Q: What is the target, and where does the binder sit on it?

A: It is mitochondrial NADPH-dependent 3-demethoxyubiquinone 3-hydroxylase. The site is mostly helical and hydrophobic, and a 64-residue minibinder lays its first helix along it. All structures and binding outcomes here are computed, not measured.

Q: The target sequence is: MSGAGAIAAASVGCLRTGVPRPFSAYGRGLIIRCHSTGMTLDNINRAAVDQIIRVDHAGEYGANRIYAGQMAVLGRTSVGPVIQKMWDQEKNHLKKFNELMVAFRVRPTVLMPLWNVAGFALGAGTALLGKEGAMACTVAVEESIAHHYNNQIRMLMEEDAEKYEELLQVIKQFRDEELEHHDTGLEHDAELAPAYTLLKRLIQAGCSAAIYLSERF

The starting binder is: QHHIEIALKIAIAILLFAQLILKTVEKRNKKEPSKRNKKIIKILKKIIKGTKKIIKILKKKLSQ

Predicted complex (target, then binder):
Amino acid sequence: MSGAGAIAAASVGCLRTGVPRPFSAYGRGLIIRCHSTGMTLDNINRAAVDQIIRVDHAGEYGANRIYAGQMAVLGRTSVGPVIQKMWDQEKNHLKKFNELMVAFRVRPTVLMPLWNVAGFALGAGTALLGKEGAMACTVAVEESIAHHYNNQIRMLMEEDAEKYEELLQVIKQFRDEELEHHDTGLEHDAELAPAYTLLKRLIQAGCSAAIYLSERF
Amino acid sequence: QHHIEIALKIAIAILLFAQLILKTVEKRNKKEPSKRNKKIIKILKKIIKGTKKIIKILKKKLSQ
């Protein structure tokens, strides 16, 4: 069949993303240019996926702003490189959810300007308590995000683990990396923060409220 | 209604957080006075005052 290697141009814009260049001399091939497993706009619960991608994007954006605030206060200290490493991973998370938003046509939360300011203020404010405060913030936030991701993983697996395999793999990977950040915070004296238990409870209540609002707006 | 309740919870969390930072910085400034800490204390007191005003407004709206 003339599948038209020429027609393969359709793969260009959407997803040049990591498509292999195999052997096929035909360029027509039988090549799957865009490598996406299982999830398409036509085969998903669009309301659920829309909500998941929107809220997770908002959460990763907020975490990014938290690290920015921490760096503003502690970036020139010995803990600065530790914070920067975690921040670099959060940037990759945000980039991935930006890509998912485009692929599944999900709008960002209208609350982005709020999370922009609130995240930075939280990160800077906890860093003003010292390294221990900044790390306590990281522990609290990453624990909340990991719990949120676990709830999403459970929901997607109960609905159809095979259909949502690609999204599940992304969320599971990011959950594991958030737990690494959580452990890093504990390793850098998070529990020595002033009023650690109160601070953690307040931050986690804020995270729960932010997730609730971002799911709806 | 429901959104006002959520906004109120958020404002209360902000108040408690600001008060924690204020307490910590005041203790630090009392032990080792500095101009930086004094400026931070003034800013935190303004934030706390403004947040309390917002909480009062939100509580009034909930009672309507």

Does I40V make the binder less effective?

A: No, it is predicted to bind better, and becomes the running best. On the binder's second helix, the smaller valine still rests against target L128. Binder R36 gains a hydrogen bond to the backbone of target V73, which may contribute.

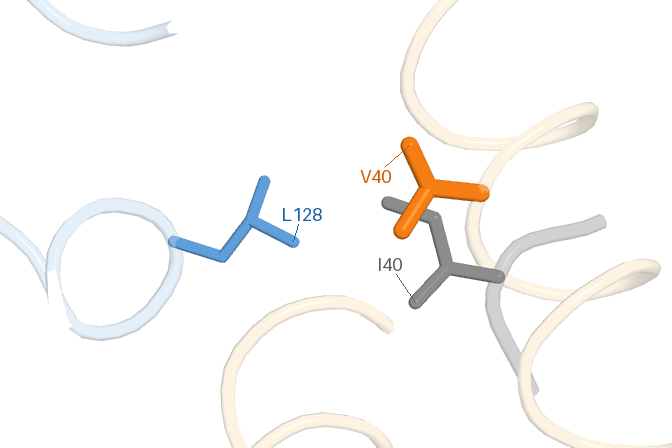
I40V is shown with the old side chain gray, the new one orange and target L128 blue. The close-ups each come from a single predicted structure, whose polar contacts are dashed; the text goes by what most predictions agree on, which may be fewer bonds.

Q: Does L20V+R28H+R36E+V40M strengthen binding?

A: No, predicted binding gets far weaker. Binder L20 and V40 supplied hydrophobic packing, while R28 and R36 hydrogen-bonded to the target backbone at L128 and V73. Glutamate cannot donate such a bond, but this design has no reliable pose, so the cause is uncertain.

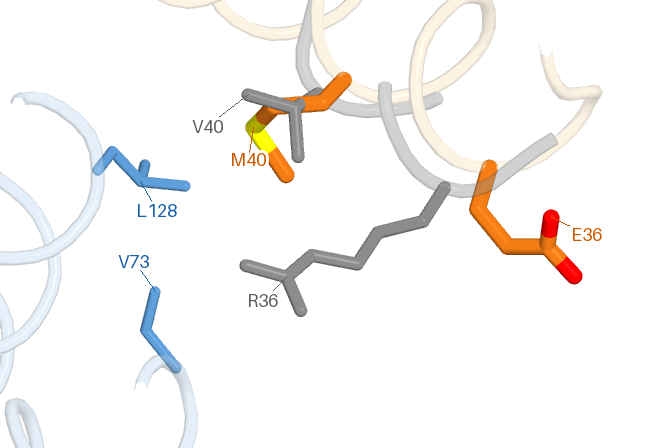
V40M and R36E are overlaid on the earlier pose beside target V73 and L128.

Q: Does F17W+L20I+I21T+R36W weaken or strengthen the association?

A: It is predicted to weaken it greatly, leaving the binder's placement unclear. Binder F17 lay against target L122, G125, T126 and L199, where tryptophan may be too bulky. Threonine at 21 would also bring a hydroxyl next to the target's leucines.

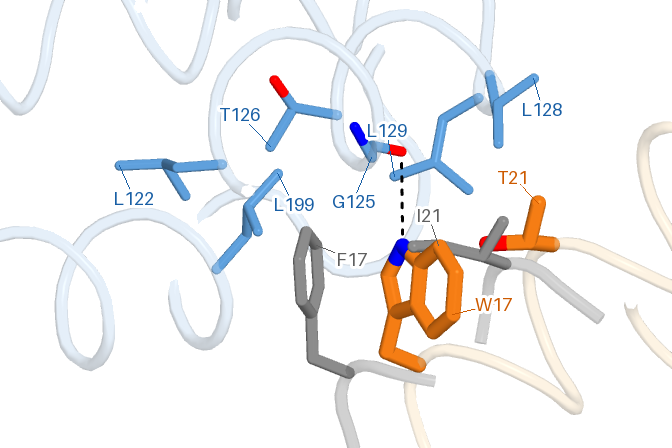
F17W and I21T are shown near target L122, G125, L129 and L199.

Q: Does Q1K+Q19K+T24H+V40I make the binder less effective?

A: Yes, far less in the prediction, with no dependable pose. Binder Q1 and Q19 had no steady contacts, while T24 and V40 touched target L129 and L128. Those contacts don't explain the drop.

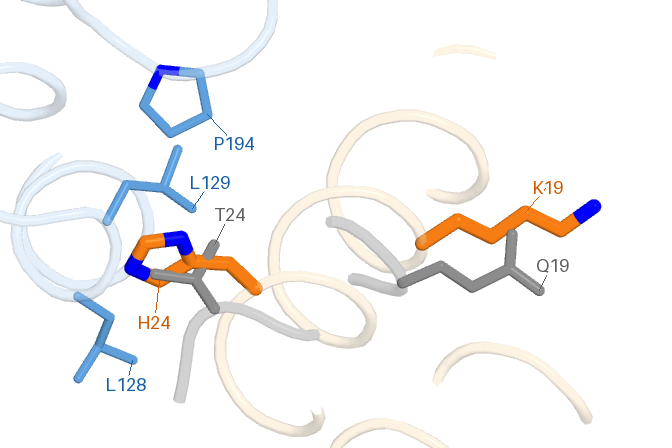
T24H and Q19K are shown with target L128, L129 and P194.

Q: Does I10M+I21V+T24H+K61L strengthen binding?

A: Yes, predicted binding improves, making this the running best. Binder I10 had no steady contact, whereas the longer, flexible methionine reaches target A205, G206 and A209. Binder positions 21 and 24 keep their partners, 61 stays out of contact, and R36 loses its hydrogen bond. The new packing may help, though no substitution is isolated.

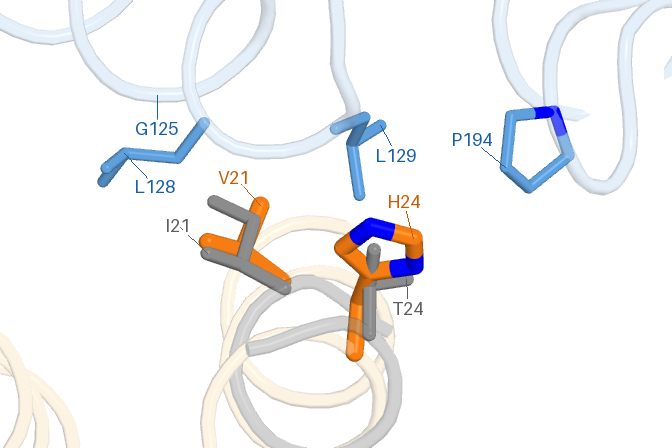
I21V and T24H are shown with target G125, L128, L129 and P194.

Q: Does M10S+A13W+V21S+V40Y weaken or strengthen the association?

A: It weakens the modelled association sharply, and no clear pose emerges. The serines probably give up hydrophobic packing at binder positions 10 and 21, while the large rings might crowd target L202 and L128.

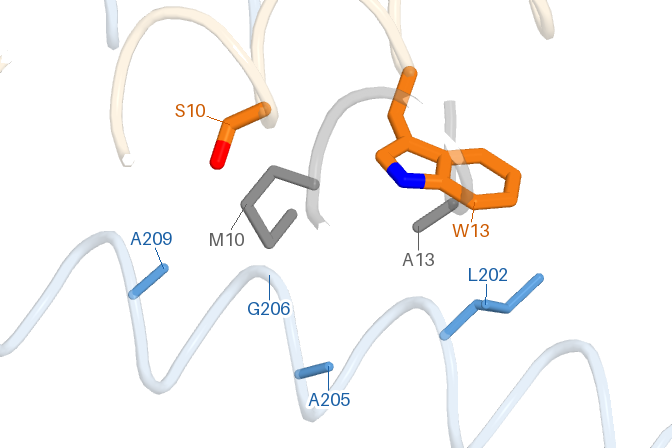
M10S and A13W are shown with target L202, A205, G206 and A209.

Q: Does I6F+F17K+L20I+H24L make the binder less effective?

A: Yes, it is expected to bind far less well. Its new contacts are uncertain, but lysine would put a charge in the largely nonpolar patch that binder F17 covered, which is usually costly.

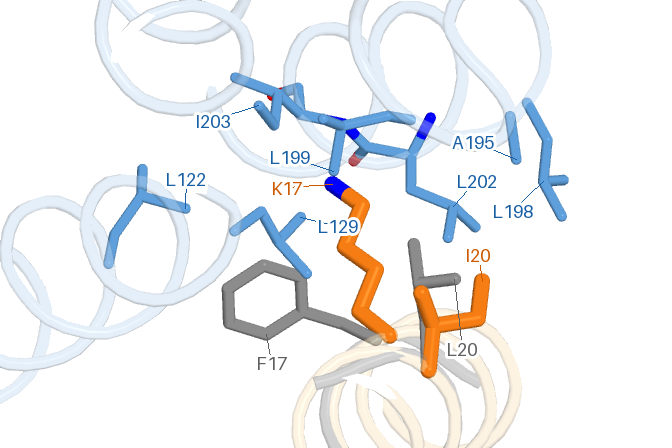
F17K and L20I are overlaid on the earlier pose near target L122, L129, A195 and L199.

Q: Does H3E+I6F+L16V+R28Y strengthen binding?

A: No, predicted binding gets weaker. Binder F6 adds contacts with target A209 and L213, and binder V16 adds target L198. However, positions 3 and 28 lose their hydrogen bonds to target Y212 and the L128 backbone, which may outweigh the extra packing.

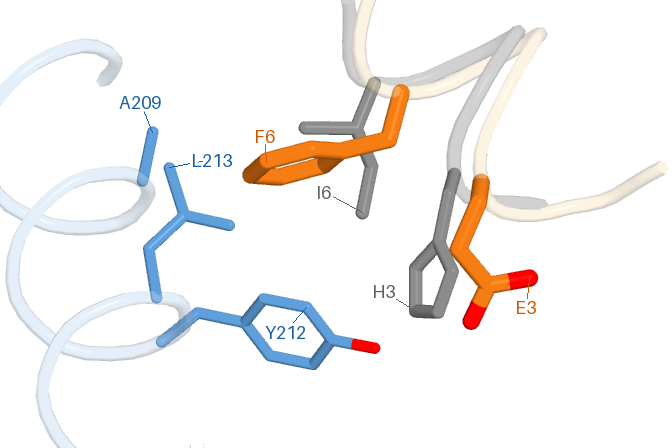
I6F and H3E are shown with target A209, Y212 and L213.

Q: Does H3I+A13N+V21L+V25I weaken or strengthen the association?

A: It weakens it, by prediction. Binder position 3 trades its hydrogen bond with target Y212 for packing against F217, and position 21 loses target L128, which position 25 still only grazes. Binder N13 gains a hydrogen bond to the target's L202 backbone, so new contacts alone don't guarantee improvement.

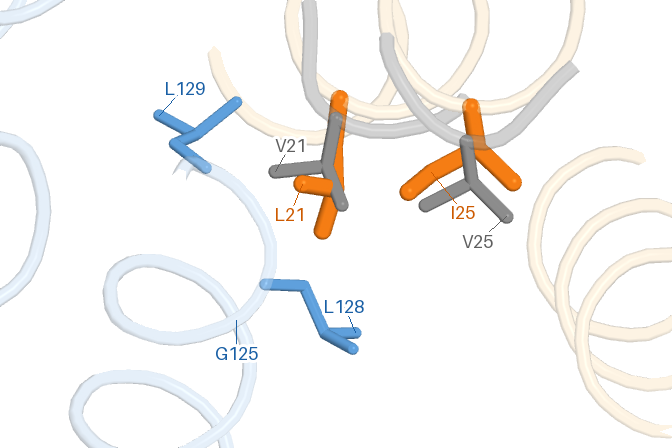
V21L and V25I are shown with target G125, L128 and L129.

Q: Does H3I+M10I+H24K+R36K make the binder less effective?

A: Yes, computed binding falls steeply, and the pose is unresolved. Isoleucine cannot reproduce binder H3's hydrogen bond to target Y212, and at position 10 it may lack methionine's reach.

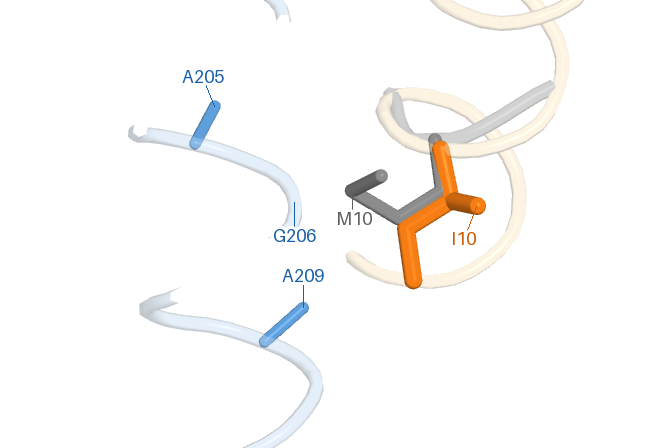
M10I is overlaid on the earlier pose beside target A205, G206 and A209.

Q: Does I6E+F17Y+V21T+R28H strengthen binding?

A: No, it is predicted to be far weaker, with no trustworthy pose. Binder I6, F17 and V21 all packed against the target, and each becomes more polar. Burying those polar groups may be costly, and histidine may fall short of the target backbone that binder R28 reached.

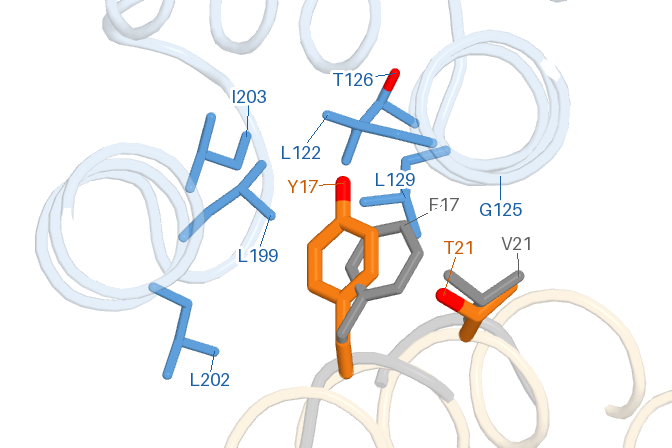
F17Y and V21T are overlaid on the earlier pose near target L122, G125, T126 and L129.

Q: Does H3I+M10I+H24G+V40I weaken or strengthen the association?

A: It greatly weakens the predicted association. Binder positions 3 and 10 lose steady contact, and G24 only brushes target L129. Position 40 still meets target L128, but binder R28 loses its hydrogen bond there. Glycine may also loosen the helix.

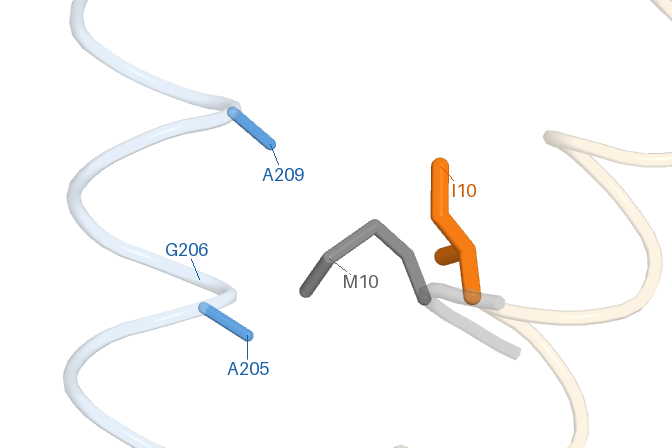
M10I is shown with target A205, G206 and A209.

Q: Does H3W+I6L+L16I+I54R make the binder less effective?

A: No, it is predicted to be more effective, and becomes the running best. Binder W3 replaces a hydrogen bond with packing across target Y212, L213 and F217, a surface that plausibly suits a broad aromatic ring. Position 6 adds target L213, position 16 adds target L198, and 54 remains out of contact. Their separate contributions are unknown.

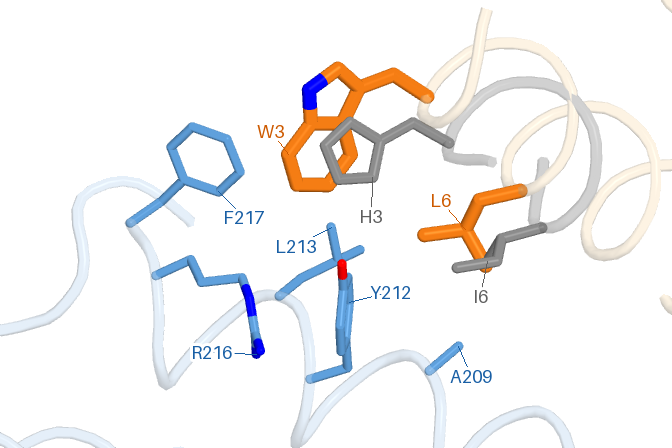
H3W and I6L are shown with target Y212, L213 and F217.

Q: Does H2L+W3Y+I16W+V40F strengthen binding?

A: No, modelled binding gets weaker. Binder position 2 loses its hydrogen bond to target Y212, and positions 3 and 6 stop packing against that ring. Binder W16 reaches more of the target, but positions 10 and 20 lose target A209 and A195, perhaps because the added bulk shifts the helix.

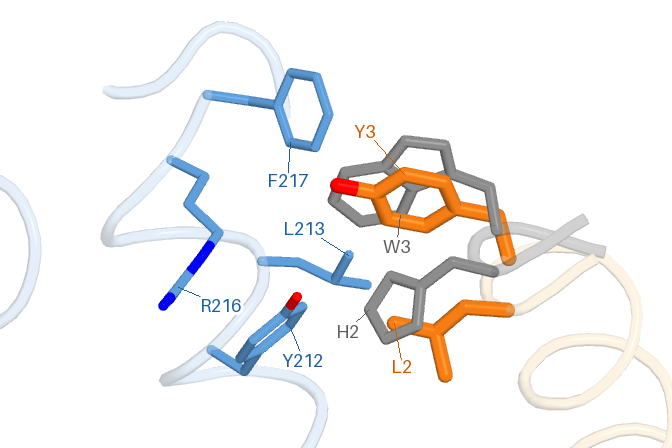
W3Y and H2L are shown with target Y212, L213, R216 and F217.

Q: Does V40I weaken or strengthen the association?

A: Neither: predicted binding is about the same, so the running best keeps valine. Both side chains rest against target L128. Valine's earlier advantage therefore seems to depend on the rest of the binder.

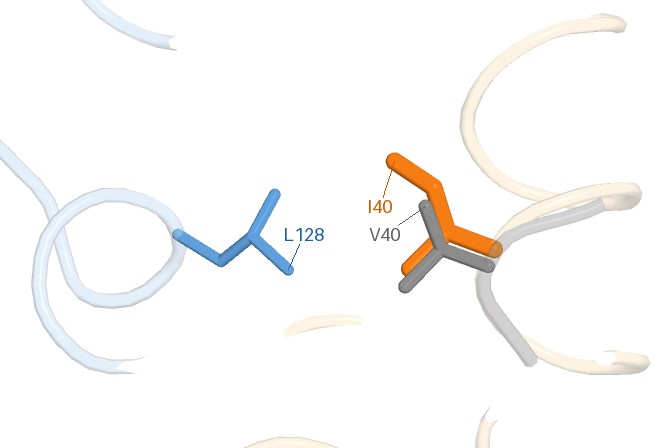
V40I is shown beside target L128.

Q: Does W3V make the binder less effective?

A: Yes, it is predicted to bind less well. Tryptophan spanned target Y212, L213 and F217, whereas valine makes no steady contact. This lone substitution suggests that hydrophobicity isn't enough here without reach.

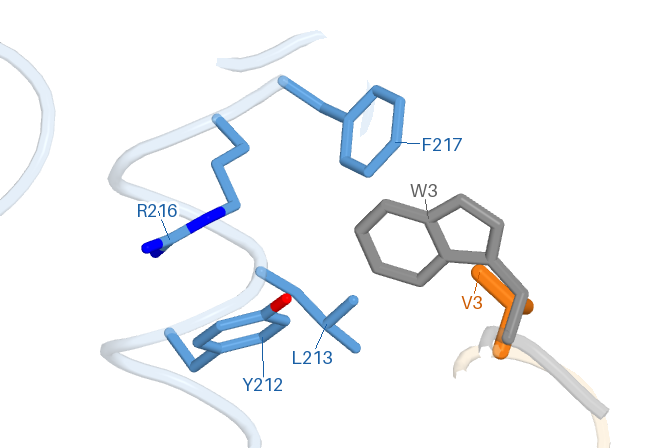
W3V is shown with target Y212, L213, R216 and F217.

Q: Does L6F+F17D+L20E+R28A strengthen binding?

A: No, predicted binding is far weaker, and the binder cannot be placed with confidence. The acidic side chains would face nonpolar target residues such as L122, L199 and A195, probably an unfavorable match. Alanine also cannot replace binder R28's hydrogen bond.

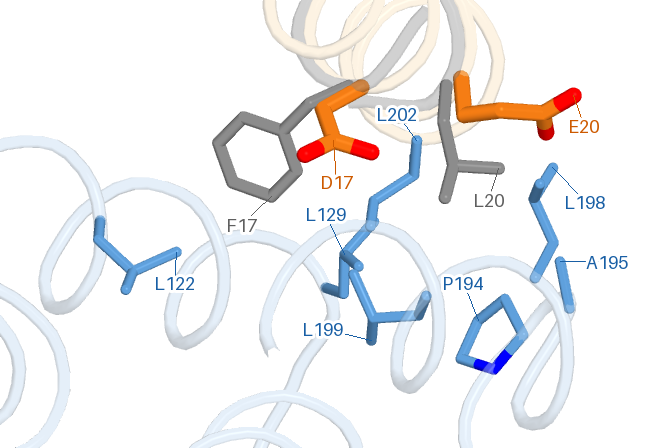
F17D and L20E are overlaid on the earlier pose near target L122, A195 and L199.

Q: Which design is best overall?

A: The one carrying H3W+I6L+I10M+L16I+I21V+T24H+I40V+I54R+K61L. It is predicted to bind far better than the start, with a confidently modelled interface.

Its sequence is: QHWIELALKMAIAILIFAQLVLKHVEKRNKKEPSKRNKKVIKILKKIIKGTKKRIKILKKLLSQ

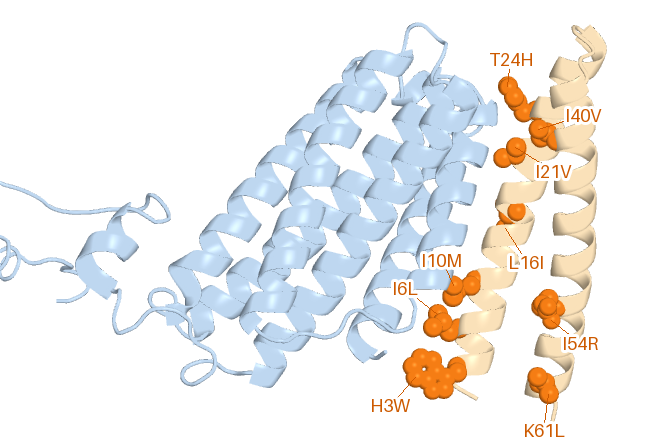
The final complex shows the target pale blue, the binder pale orange and the substituted side chains as orange spheres.

Q: What does this target want from a binder?

A: The predictions favor a hydrophobic stripe along the binder's first helix. It begins with a large aromatic at 3 and leucine at 6 against target Y212 and L213, followed by methionine at 10 over target A209. Phenylalanine at 17 covers target L122, G125, T126 and L199, flanked by modest aliphatic side chains at 16, 20 and 21. Binder H24 meets target L129, and valine or isoleucine at 40 meets target L128. Hydrogen bonds sit at the ends, from binder H2, R28 and R36 to target Y212 and the backbones of L128 and V73, respectively.

The predictions argue against shrinking position 3 to valine. They also disfavor designs that replace binder F17 or R28, or put polar or charged groups at 17, 20 or 21, although those substitutions always came with others.